Target, a bacterial HEPN domain-containing protein: MRGNSQSAAIAREWIIKAENDLKNATHTLKMSRGCPTDTVCFHAQQCVEKYLKAFLVVRRIDFPKTHDIERLVSLLPENIWLRLSITEQRLLTTYAAVTRYPGEYDPIPLDEARLSVRLARRVRKEIRDILPKEILSPRRKY

Starting binder, a nanobody: EVQLVESGGGVVQPGGSLRLSCVASRINFRGALMAWYRQTPGNQRDWLATIASSGIKLYADSVKGRFTVSRDNAKNTVYLQMNSLRPEDTALYYCRDDPDDYWGQGTLVTVSS

Predicted complex (target, then binder):
């Protein structure tokens, strides 16, 4: 098994899935009526989670199966600093649970769903800025 | 221009209570993630509590059970109810619009005999 080649392929798969989550979130926000804001926030959390996992794979850092953004951020090397406060990390983590169980919580306002997407875009940008360019390129060649 | 104005600080005895207020203007308050921080001289600002517009509330372990964050969207106001105050709670308390990094000027809380 080739370490760098295999890690690169796995990281690209995480990025593809993260990009799909962001596409779902941003498209769903365009709904003029009945926007499922909890679903938007879930996909925003998933985008952040998967970008963090892609980076950890590139750096060959093991991570548990988790939706906990704070936990994943804690695994980043000390010289890697994301603009994502502890409160933003914990809020995003909450969104992983909101679609899993019917629960007694207030509906998420549309502006909060927009915030969650803004946070996902910020993390996406910062992670993409520190990923190797070959990870961000979509394809192989012969 | 964004303004966050804290009020409600003062001097209180240990075991006492205070309610801080933060009035926000010229922000999208319904989209805001509003937070409370505090700072003692020579130290970094410590996060205490956060409230999302959905009503989701988050607390630092150091204040959980003693402090309660709340918001009134009609008044563009966030509150921090502080109970069972201790001398170590003496600090300058700040309100923050967390994602946009706007801060108020702070309100001083002094807990002493």
């Amino acid at each position: 098994m080739r370490g760098n080649s295999q890690s690169a392929a796995i990281a690209r798969e995480w990025i593809i899935k993260a990009e799909n989550d962001l596409k779902n979130a941003t498209h769903t926000l365009k709904m003029s009526r009945g926007c499922p804001t909890d679903t938007v926030c879930f996909h925003a959390q998933q985008c952040v989670e998967k970008y963090l996992k892609a980076f950890l794979v590139v750096r060959r850092i093991d991570f548990p199966k988790t939706h906990d953004i704070e936990r994943l951020v804690s695994l980043l090397p000390e010289n890697i600093w994301l603009r994502l406060s502890i409160t933003e990390q914990r809020l995003l983590t909450t969104y992983a649970a909101v679609t899993r169980y019917p629960g007694e919580y207030d509906p998420i306002p549309l502006d909060e769903a927009r915030l969650s997407v803004r946070l996902a875009r910020r993390v996406r940008k910062e992670i993409r800025d520190i990923l190797p360019k070959e990870i961000l390129s979509p394809r192989r060649k012969y | 221009e964004v303004q966050l104005v804290e009020s409600g600080g003062g001097v209180v005895q240990p075991g006492g209570s205070l309610r801080l207020s933060c009035v926000a203007s010229r922000i999208n308050f319904r989209g805001a993630l509003m937070a409370w921080y505090r700072q003692t001289p020579g130290n970094q600002r410590d996060w205490l509590a956060t409230i999302a517009s959905s009503g989701i509330k988050l607390y630092a372990d150091s204040v959980k059970g003693r402090f309660t964050v709340s918001r009134d969207n009609a008044k563009n106001t966030v509150y921090l109810q502080m109970n069972s105050l201790r001398p170590e709670d003496t600090a300058l308390y700040y309100c923050r619009d967390d994602p946009d990094d706007y801060w108020g000027q702070g309100t001083l809380v002094t807990v002493s005999s």

The site spans the target's helical stretches from Ile86 to Val98 and Asp111 to Arg118, plus loop residues Ser85 and Tyr105 to Pro109. Numbering is sequential along each chain, without an antibody scheme. All structures and binding effects are computed predictions; none is measured. Each trial mutates the binder and compares it with the incumbent, the best design so far.

Trial 1. Does p.Leu33Phe with p.Ala52Thr improve binding over the starting design? Leu33, in CDR1, rests against target Thr87 and Leu91; Ala52, in CDR2, grazes Leu91 and Glu112.

Prediction: No, binding declines sharply. The variant cannot be placed reliably. Both side chains grow, so crowding is plausible, but neither can be singled out.

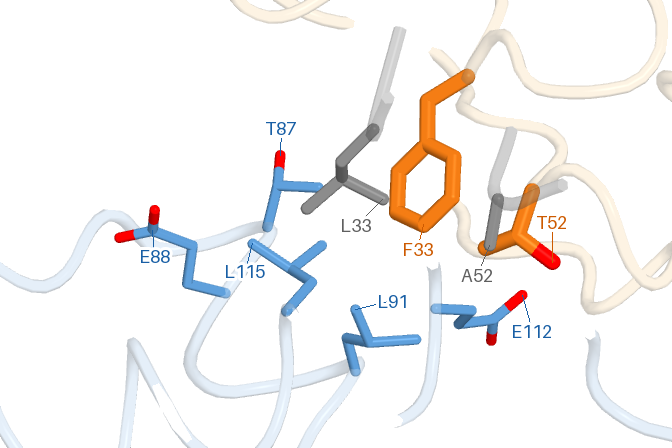
p.Leu33Phe and p.Ala52Thr near target Thr87, Leu91 and Glu112, with old side chains gray, new ones orange and target residues blue. Each close-up shows one of several predicted models, with close polar atoms joined by dashes; the discussion ignores those that don't recur across predictions.

Trial 2. Would ordering p.Arg30Lys, p.Gly31Asp and p.Leu33Gln together give a better binder? Within CDR1, Arg30 brushes target Pro109, Gly31 skims Asp111, Glu112 and Leu115, and Leu33 meets Thr87 and Leu91.

Prediction: No, a far worse binder, with no dependable binding geometry. Asp31 may repel the target's acids, and polar Gln33 may suit Leu91 poorly.

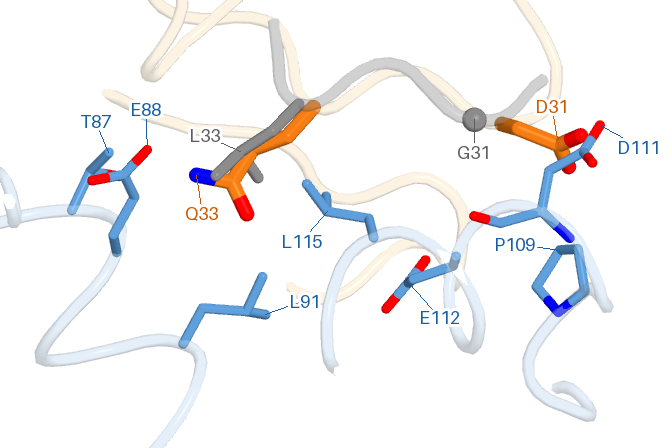
p.Leu33Gln and p.Gly31Asp, overlaid on the earlier pose, near target Leu91, Asp111 and Glu112.

Trial 3. What do p.Gly55Asn and p.Leu58Ser do to affinity? In CDR2, Gly55 has no lasting contact, while Leu58 lies against target Arg90 and Leu91.

Prediction: They raise it, and this becomes the incumbent. Asn55 grazes Asp106, Ser58 keeps only Arg90, and binder Thr50 loses its hydrogen bond to Thr87. These contacts do not explain the gain.

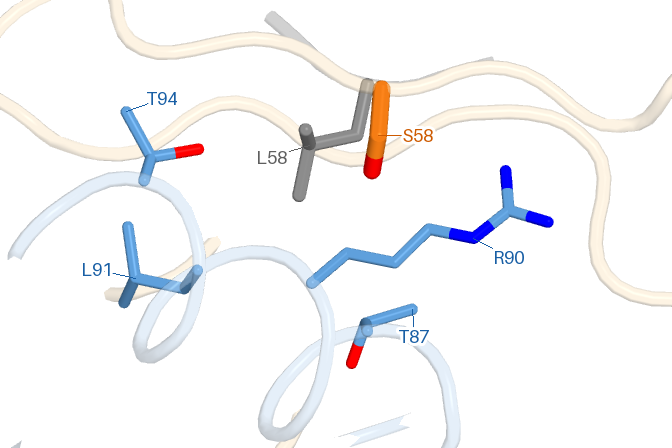
p.Leu58Ser beside target Arg90 and Leu91.

Trial 4. Does p.Ala32Leu enhance binding? Ala32, in CDR1, makes no consistent contact.

Prediction: Yes, greatly, and the mutation is carried forward. Leu32 reaches target Asp111 and Leu115. The longer hydrophobic side chain probably covers helix surface that alanine leaves exposed.

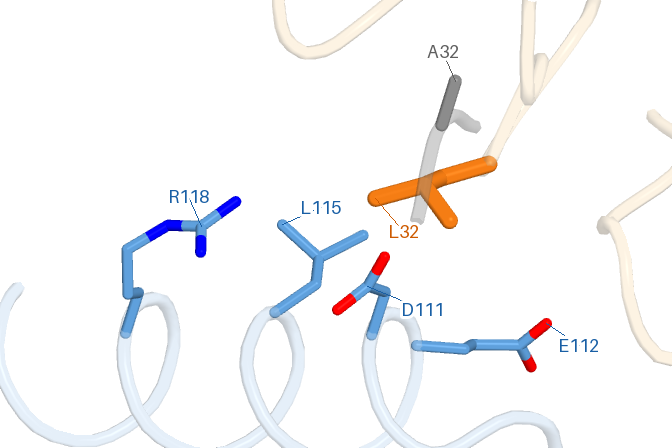
p.Ala32Leu beside target Asp111 and Leu115.

Trial 5. Do p.Gly31Asn and p.Asp100Asn make the binder stick better? Neither residue steadily touches the target now, although Asp100, in CDR3, forms a salt bridge with target Arg118 in the starting design.

Prediction: No, binding stays roughly where it is, and the incumbent remains. Neither asparagine engages the target, which fits the lack of change.

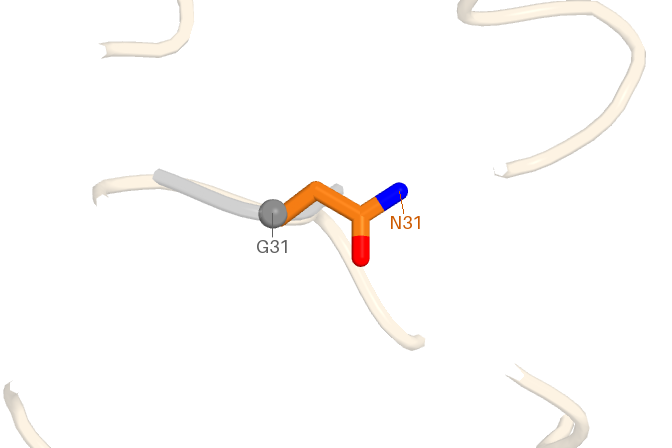
p.Gly31Asn, with no target residue near enough to draw.

Trial 6. Compared with the incumbent, do p.Thr50Ser, p.Arg96Phe and p.Asp100Asn improve binding? Thr50, in CDR2, leans on target Thr87; in CDR3, Arg96 brushes Ser85 and Asp100 is free.

Prediction: Yes, binding improves, and all three are kept. Ser50 still meets Thr87, Phe96 and Asn100 make no stable contact, and binder Asp98 now lies against Glu88. CDR3 may settle differently, but no single mutation can take the credit.

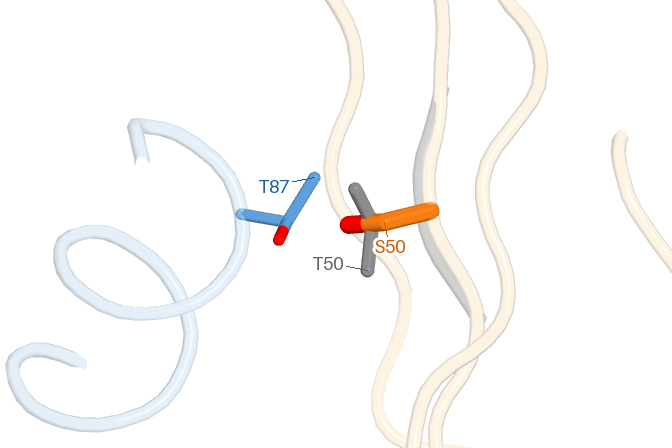
p.Thr50Ser beside target Thr87.

Trial 7. Would ordering p.Leu32Gly with p.Ser53Pro give a better binder? Leu32 covers target Asp111 and Leu115; Ser53, in CDR2, hydrogen-bonds to Glu112 through backbone and side chain.

Prediction: No, a worse binder. Gly32 loses its contacts, binder Arg30 stops resting on Asp111, and Pro53, lacking both an amide hydrogen and a hydroxyl, merely leans on Glu112. Those losses seem to outweigh binder Leu33 reaching Leu115 and Ser50 bonding to Thr87.

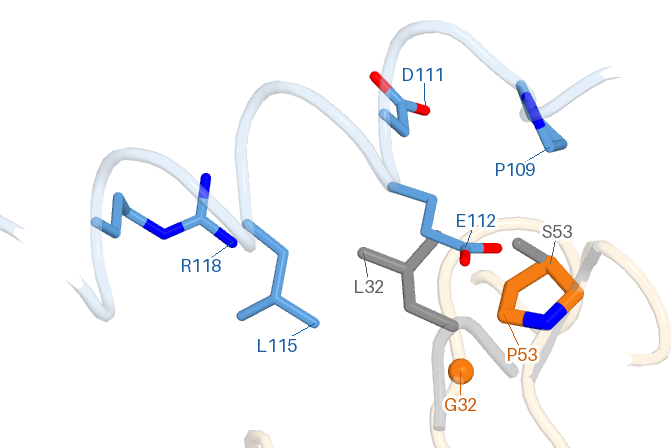
p.Ser53Pro and p.Leu32Gly near target Asp111, Glu112 and Leu115.

Trial 8. What do p.Leu32Ile, p.Leu33Tyr and p.Asp98Glu do to affinity? Leu32 meets target Asp111 and Leu115, and Leu33 meets Thr87, Glu88 and Leu91. Asp98 hydrogen-bonds to Ser85 and Thr87 beside the like-charged Glu88.

Prediction: They lower it. Yet Ile32 adds Glu112, while Tyr33 adds Glu112, Leu115, Leu119 and a hydrogen bond to Tyr95. Glu98 keeps both bonds and stays near Glu88, and binder Ser50 bonds to Thr87. The richer contacts leave the decline unexplained.

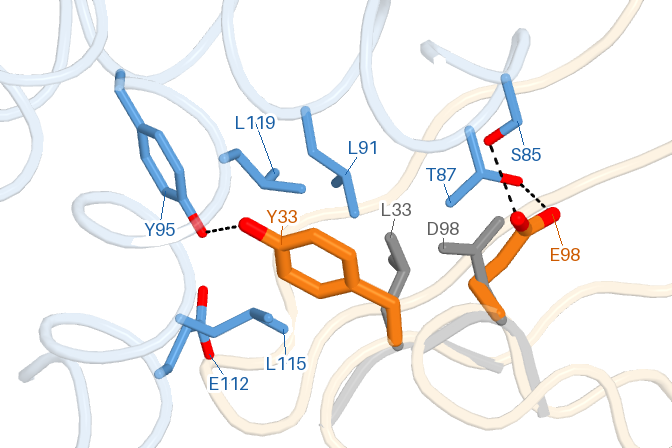
p.Leu33Tyr and p.Asp98Glu near target Ser85, Thr87, Leu91 and Tyr95.

Trial 9. Does the variant with p.Leu33His, p.Ser53Tyr and p.Ser58Glu enhance binding? Leu33 sits against target Thr87, Glu88 and Leu91, Ser53 bonds to Glu112, and Ser58 touches Arg90.

Prediction: No, it reduces binding severely, and no trustworthy complex emerges. A more polar residue at 33 or a bulky ring at 53 could be responsible.

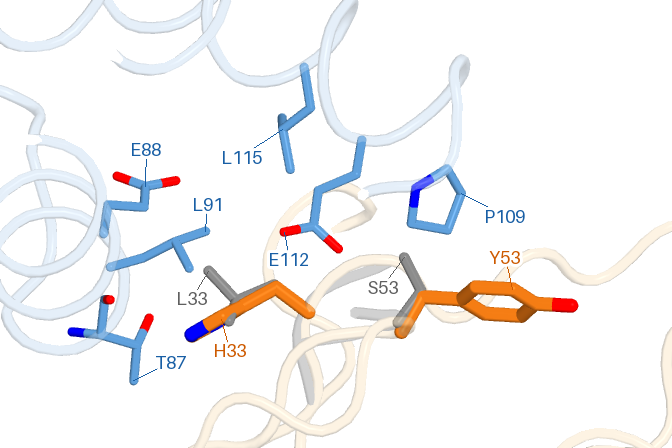
p.Leu33His and p.Ser53Tyr, overlaid on the earlier pose, near target Leu91 and Glu112.

Trial 10. Does p.Arg30Lys make the binder stick better? Arg30 now lies against target Asp111 and forms a salt bridge with it.

Prediction: No, binding is about level, so arginine stays. Lys30 preserves both interactions, suggesting that either long, positive side chain serves.

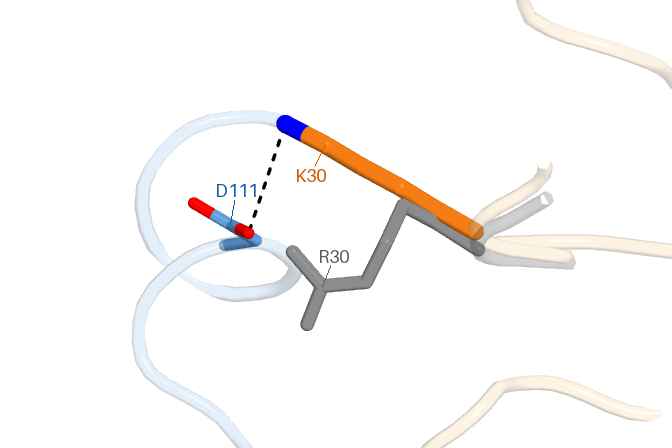
p.Arg30Lys beside target Asp111.

Trial 11. Against the incumbent, do p.Ser54Lys and p.Ile56Leu improve binding? In CDR2, Ser54 touches target Ile108 and hydrogen-bonds to Glu112 through backbone and hydroxyl. Ile56 nestles against Leu91, Thr94 and Tyr95.

Prediction: No, binding declines steeply, leaving the binder's position uncertain. Lysine complements Glu112 in charge but may not fit serine's space; the altered branching at 56 could also matter.

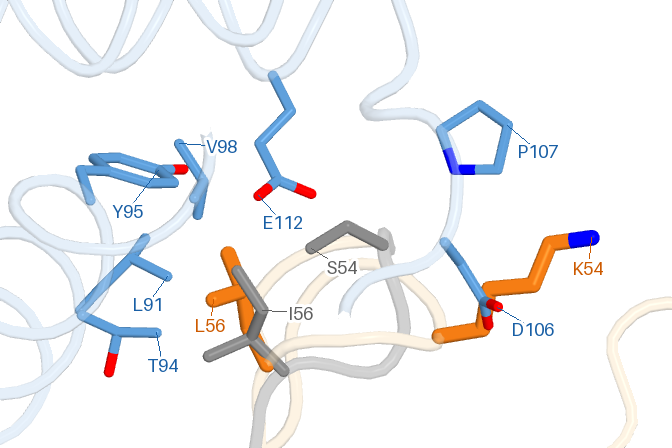
p.Ile56Leu and p.Ser54Lys, overlaid on the earlier pose, near target Leu91, Tyr95 and Glu112.

Trial 12. Would ordering p.Arg30Gly, p.Ser54Arg and p.Asn55Leu give a better binder? Arg30 pairs with target Asp111, Ser54 engages Ile108 and Glu112, and Asn55 skims Asp106.

Prediction: No, a much worse binder, without a convincing docked arrangement. Glycine cannot form the salt bridge, and Arg54 may crowd the target's loop.

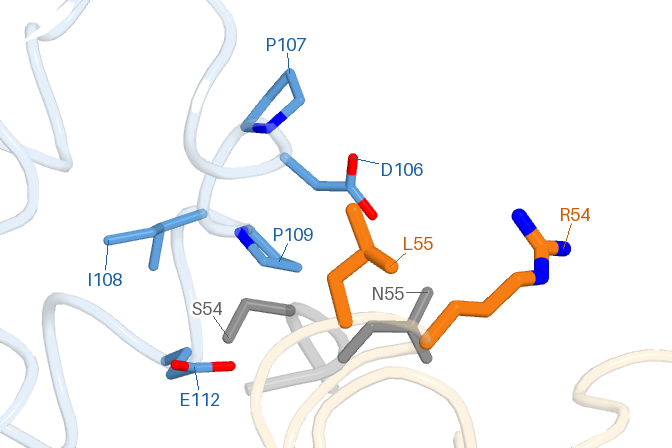
p.Ser54Arg and p.Asn55Leu, overlaid on the earlier pose, near target Asp106, Ile108 and Glu112.

Trial 13. What does p.Ser54Thr do to affinity? Ser54 sits against target Ile108 while bonding to Glu112.

Prediction: It lowers it drastically, and the binder finds no reliable placement. Threonine retains a hydroxyl and adds just a methyl group, so this lone mutation suggests very tight limits on space or backbone shape.

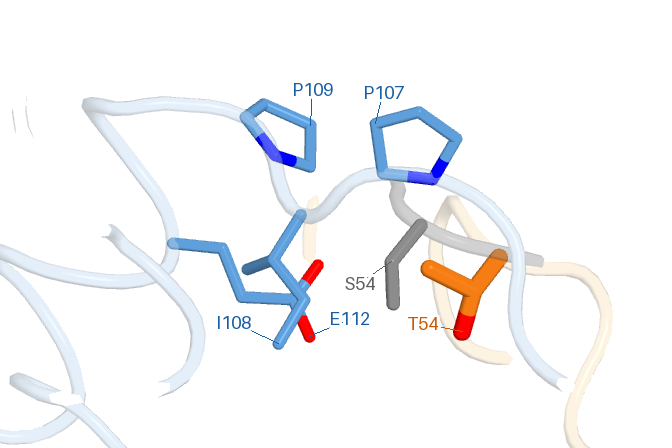
p.Ser54Thr beside target Ile108 and Glu112.

Trial 14. Does p.Arg30Gln with p.Ser54Asp enhance binding? Arg30 supplies the salt bridge to target Asp111, and Ser54 contacts Ile108 and Glu112.

Prediction: No, it reduces binding heavily, with no credible complex. Glutamine removes a favorable charge, while aspartate, larger than serine, probably puts a repelling one beside Glu112.

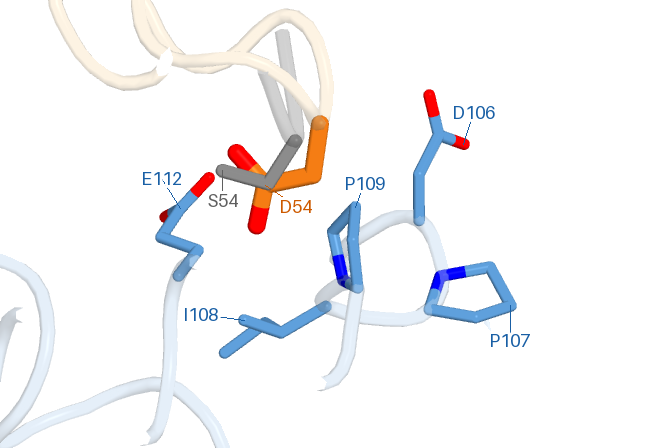
p.Ser54Asp, overlaid on the earlier pose, near target Ile108 and Glu112.

Trial 15. Do p.Ile56Tyr, p.Ser58Gln and p.Tyr59Trp make the binder stick better? Along CDR2, Ile56 meets target Leu91, Thr94 and Tyr95, Ser58 touches Arg90, and Tyr59's backbone hydrogen-bonds to Arg90.

Prediction: No, they make binding worse. Tyr56 extends to Val98, Tyr105 and Ile108, while Gln58 and Trp59 preserve the Arg90 interactions. The contacts offer no clear cause, though the added bulk might strain the fit.

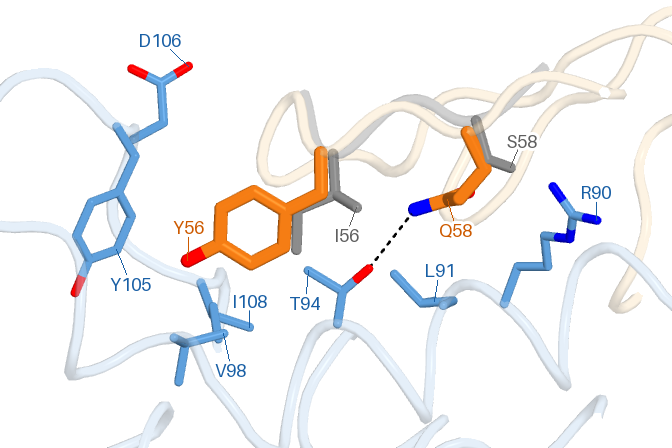
p.Ile56Tyr and p.Ser58Gln near target Arg90, Leu91, Val98 and Tyr105.

Trial 16. Compared with the incumbent, do p.Leu32Phe and p.Ser53Met improve binding? Leu32 rests on target Asp111 and Leu115, and Ser53 makes its two hydrogen bonds to Glu112.

Prediction: No, binding declines. Phe32 keeps Leu115 but trades Asp111 for Leu91 and Glu112. Met53 touches Asp111 and Glu112, retaining only the backbone bond. The missing hydroxyl or the ring's different fit may account for the drop.

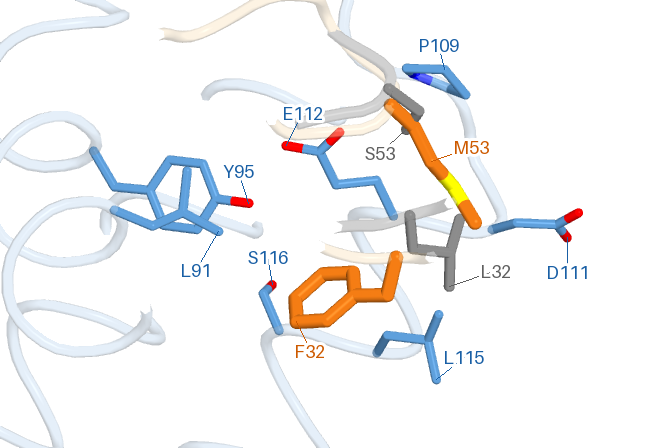
p.Leu32Phe and p.Ser53Met near target Leu91, Asp111, Glu112 and Leu115.

The best design overall comes from trial 6 and carries p.Ala32Leu, p.Thr50Ser, p.Gly55Asn, p.Leu58Ser, p.Arg96Phe and p.Asp100Asn. It is predicted to bind far better than the start, with a confidently modelled interface.

Final binder: EVQLVESGGGVVQPGGSLRLSCVASRINFRGLLMAWYRQTPGNQRDWLASIASSNIKSYADSVKGRFTVSRDNAKNTVYLQMNSLRPEDTALYYCFDDPNDYWGQGTLVTVSS

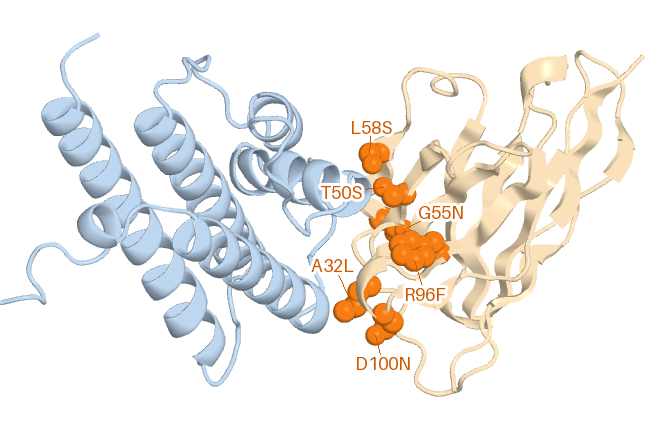
The final complex, with the target pale blue, the binder pale orange and side chains that differ from the start as orange spheres.

For this target, the predictions favor medium-sized aliphatic side chains against the helices: binder Leu32 on target Asp111 and Leu115, Leu33 on Thr87, Glu88 and Leu91, and Ile56 on Leu91, Thr94 and Tyr95. Leu32 is the only gain traced to one mutation; replacements at 33 and 56 all fare worse, but always alongside other changes.

Target Glu112 appears to want small hydrogen-bond donors, binder Ser53 and Ser54, with even threonine poorly tolerated at 54. Target Asp111 accepts arginine or lysine at binder position 30. Completing the modelled interface, the binder's framework Trp47 covers Ile86, Thr87 and Arg90, its Tyr59 backbone bonds to Arg90, Asp98 bonds to Ser85 and Thr87, and Pro99 meets Leu115. Serine suffices at binder positions 50 and 58.

The predictions argue against enlarging Ser54, giving up Ser53's hydroxyl, and placing acids near target Asp111 and Glu112. They also discourage aromatic rings at binder positions 32, 33 and 56, where variants can touch more of the target and still be predicted to bind less well.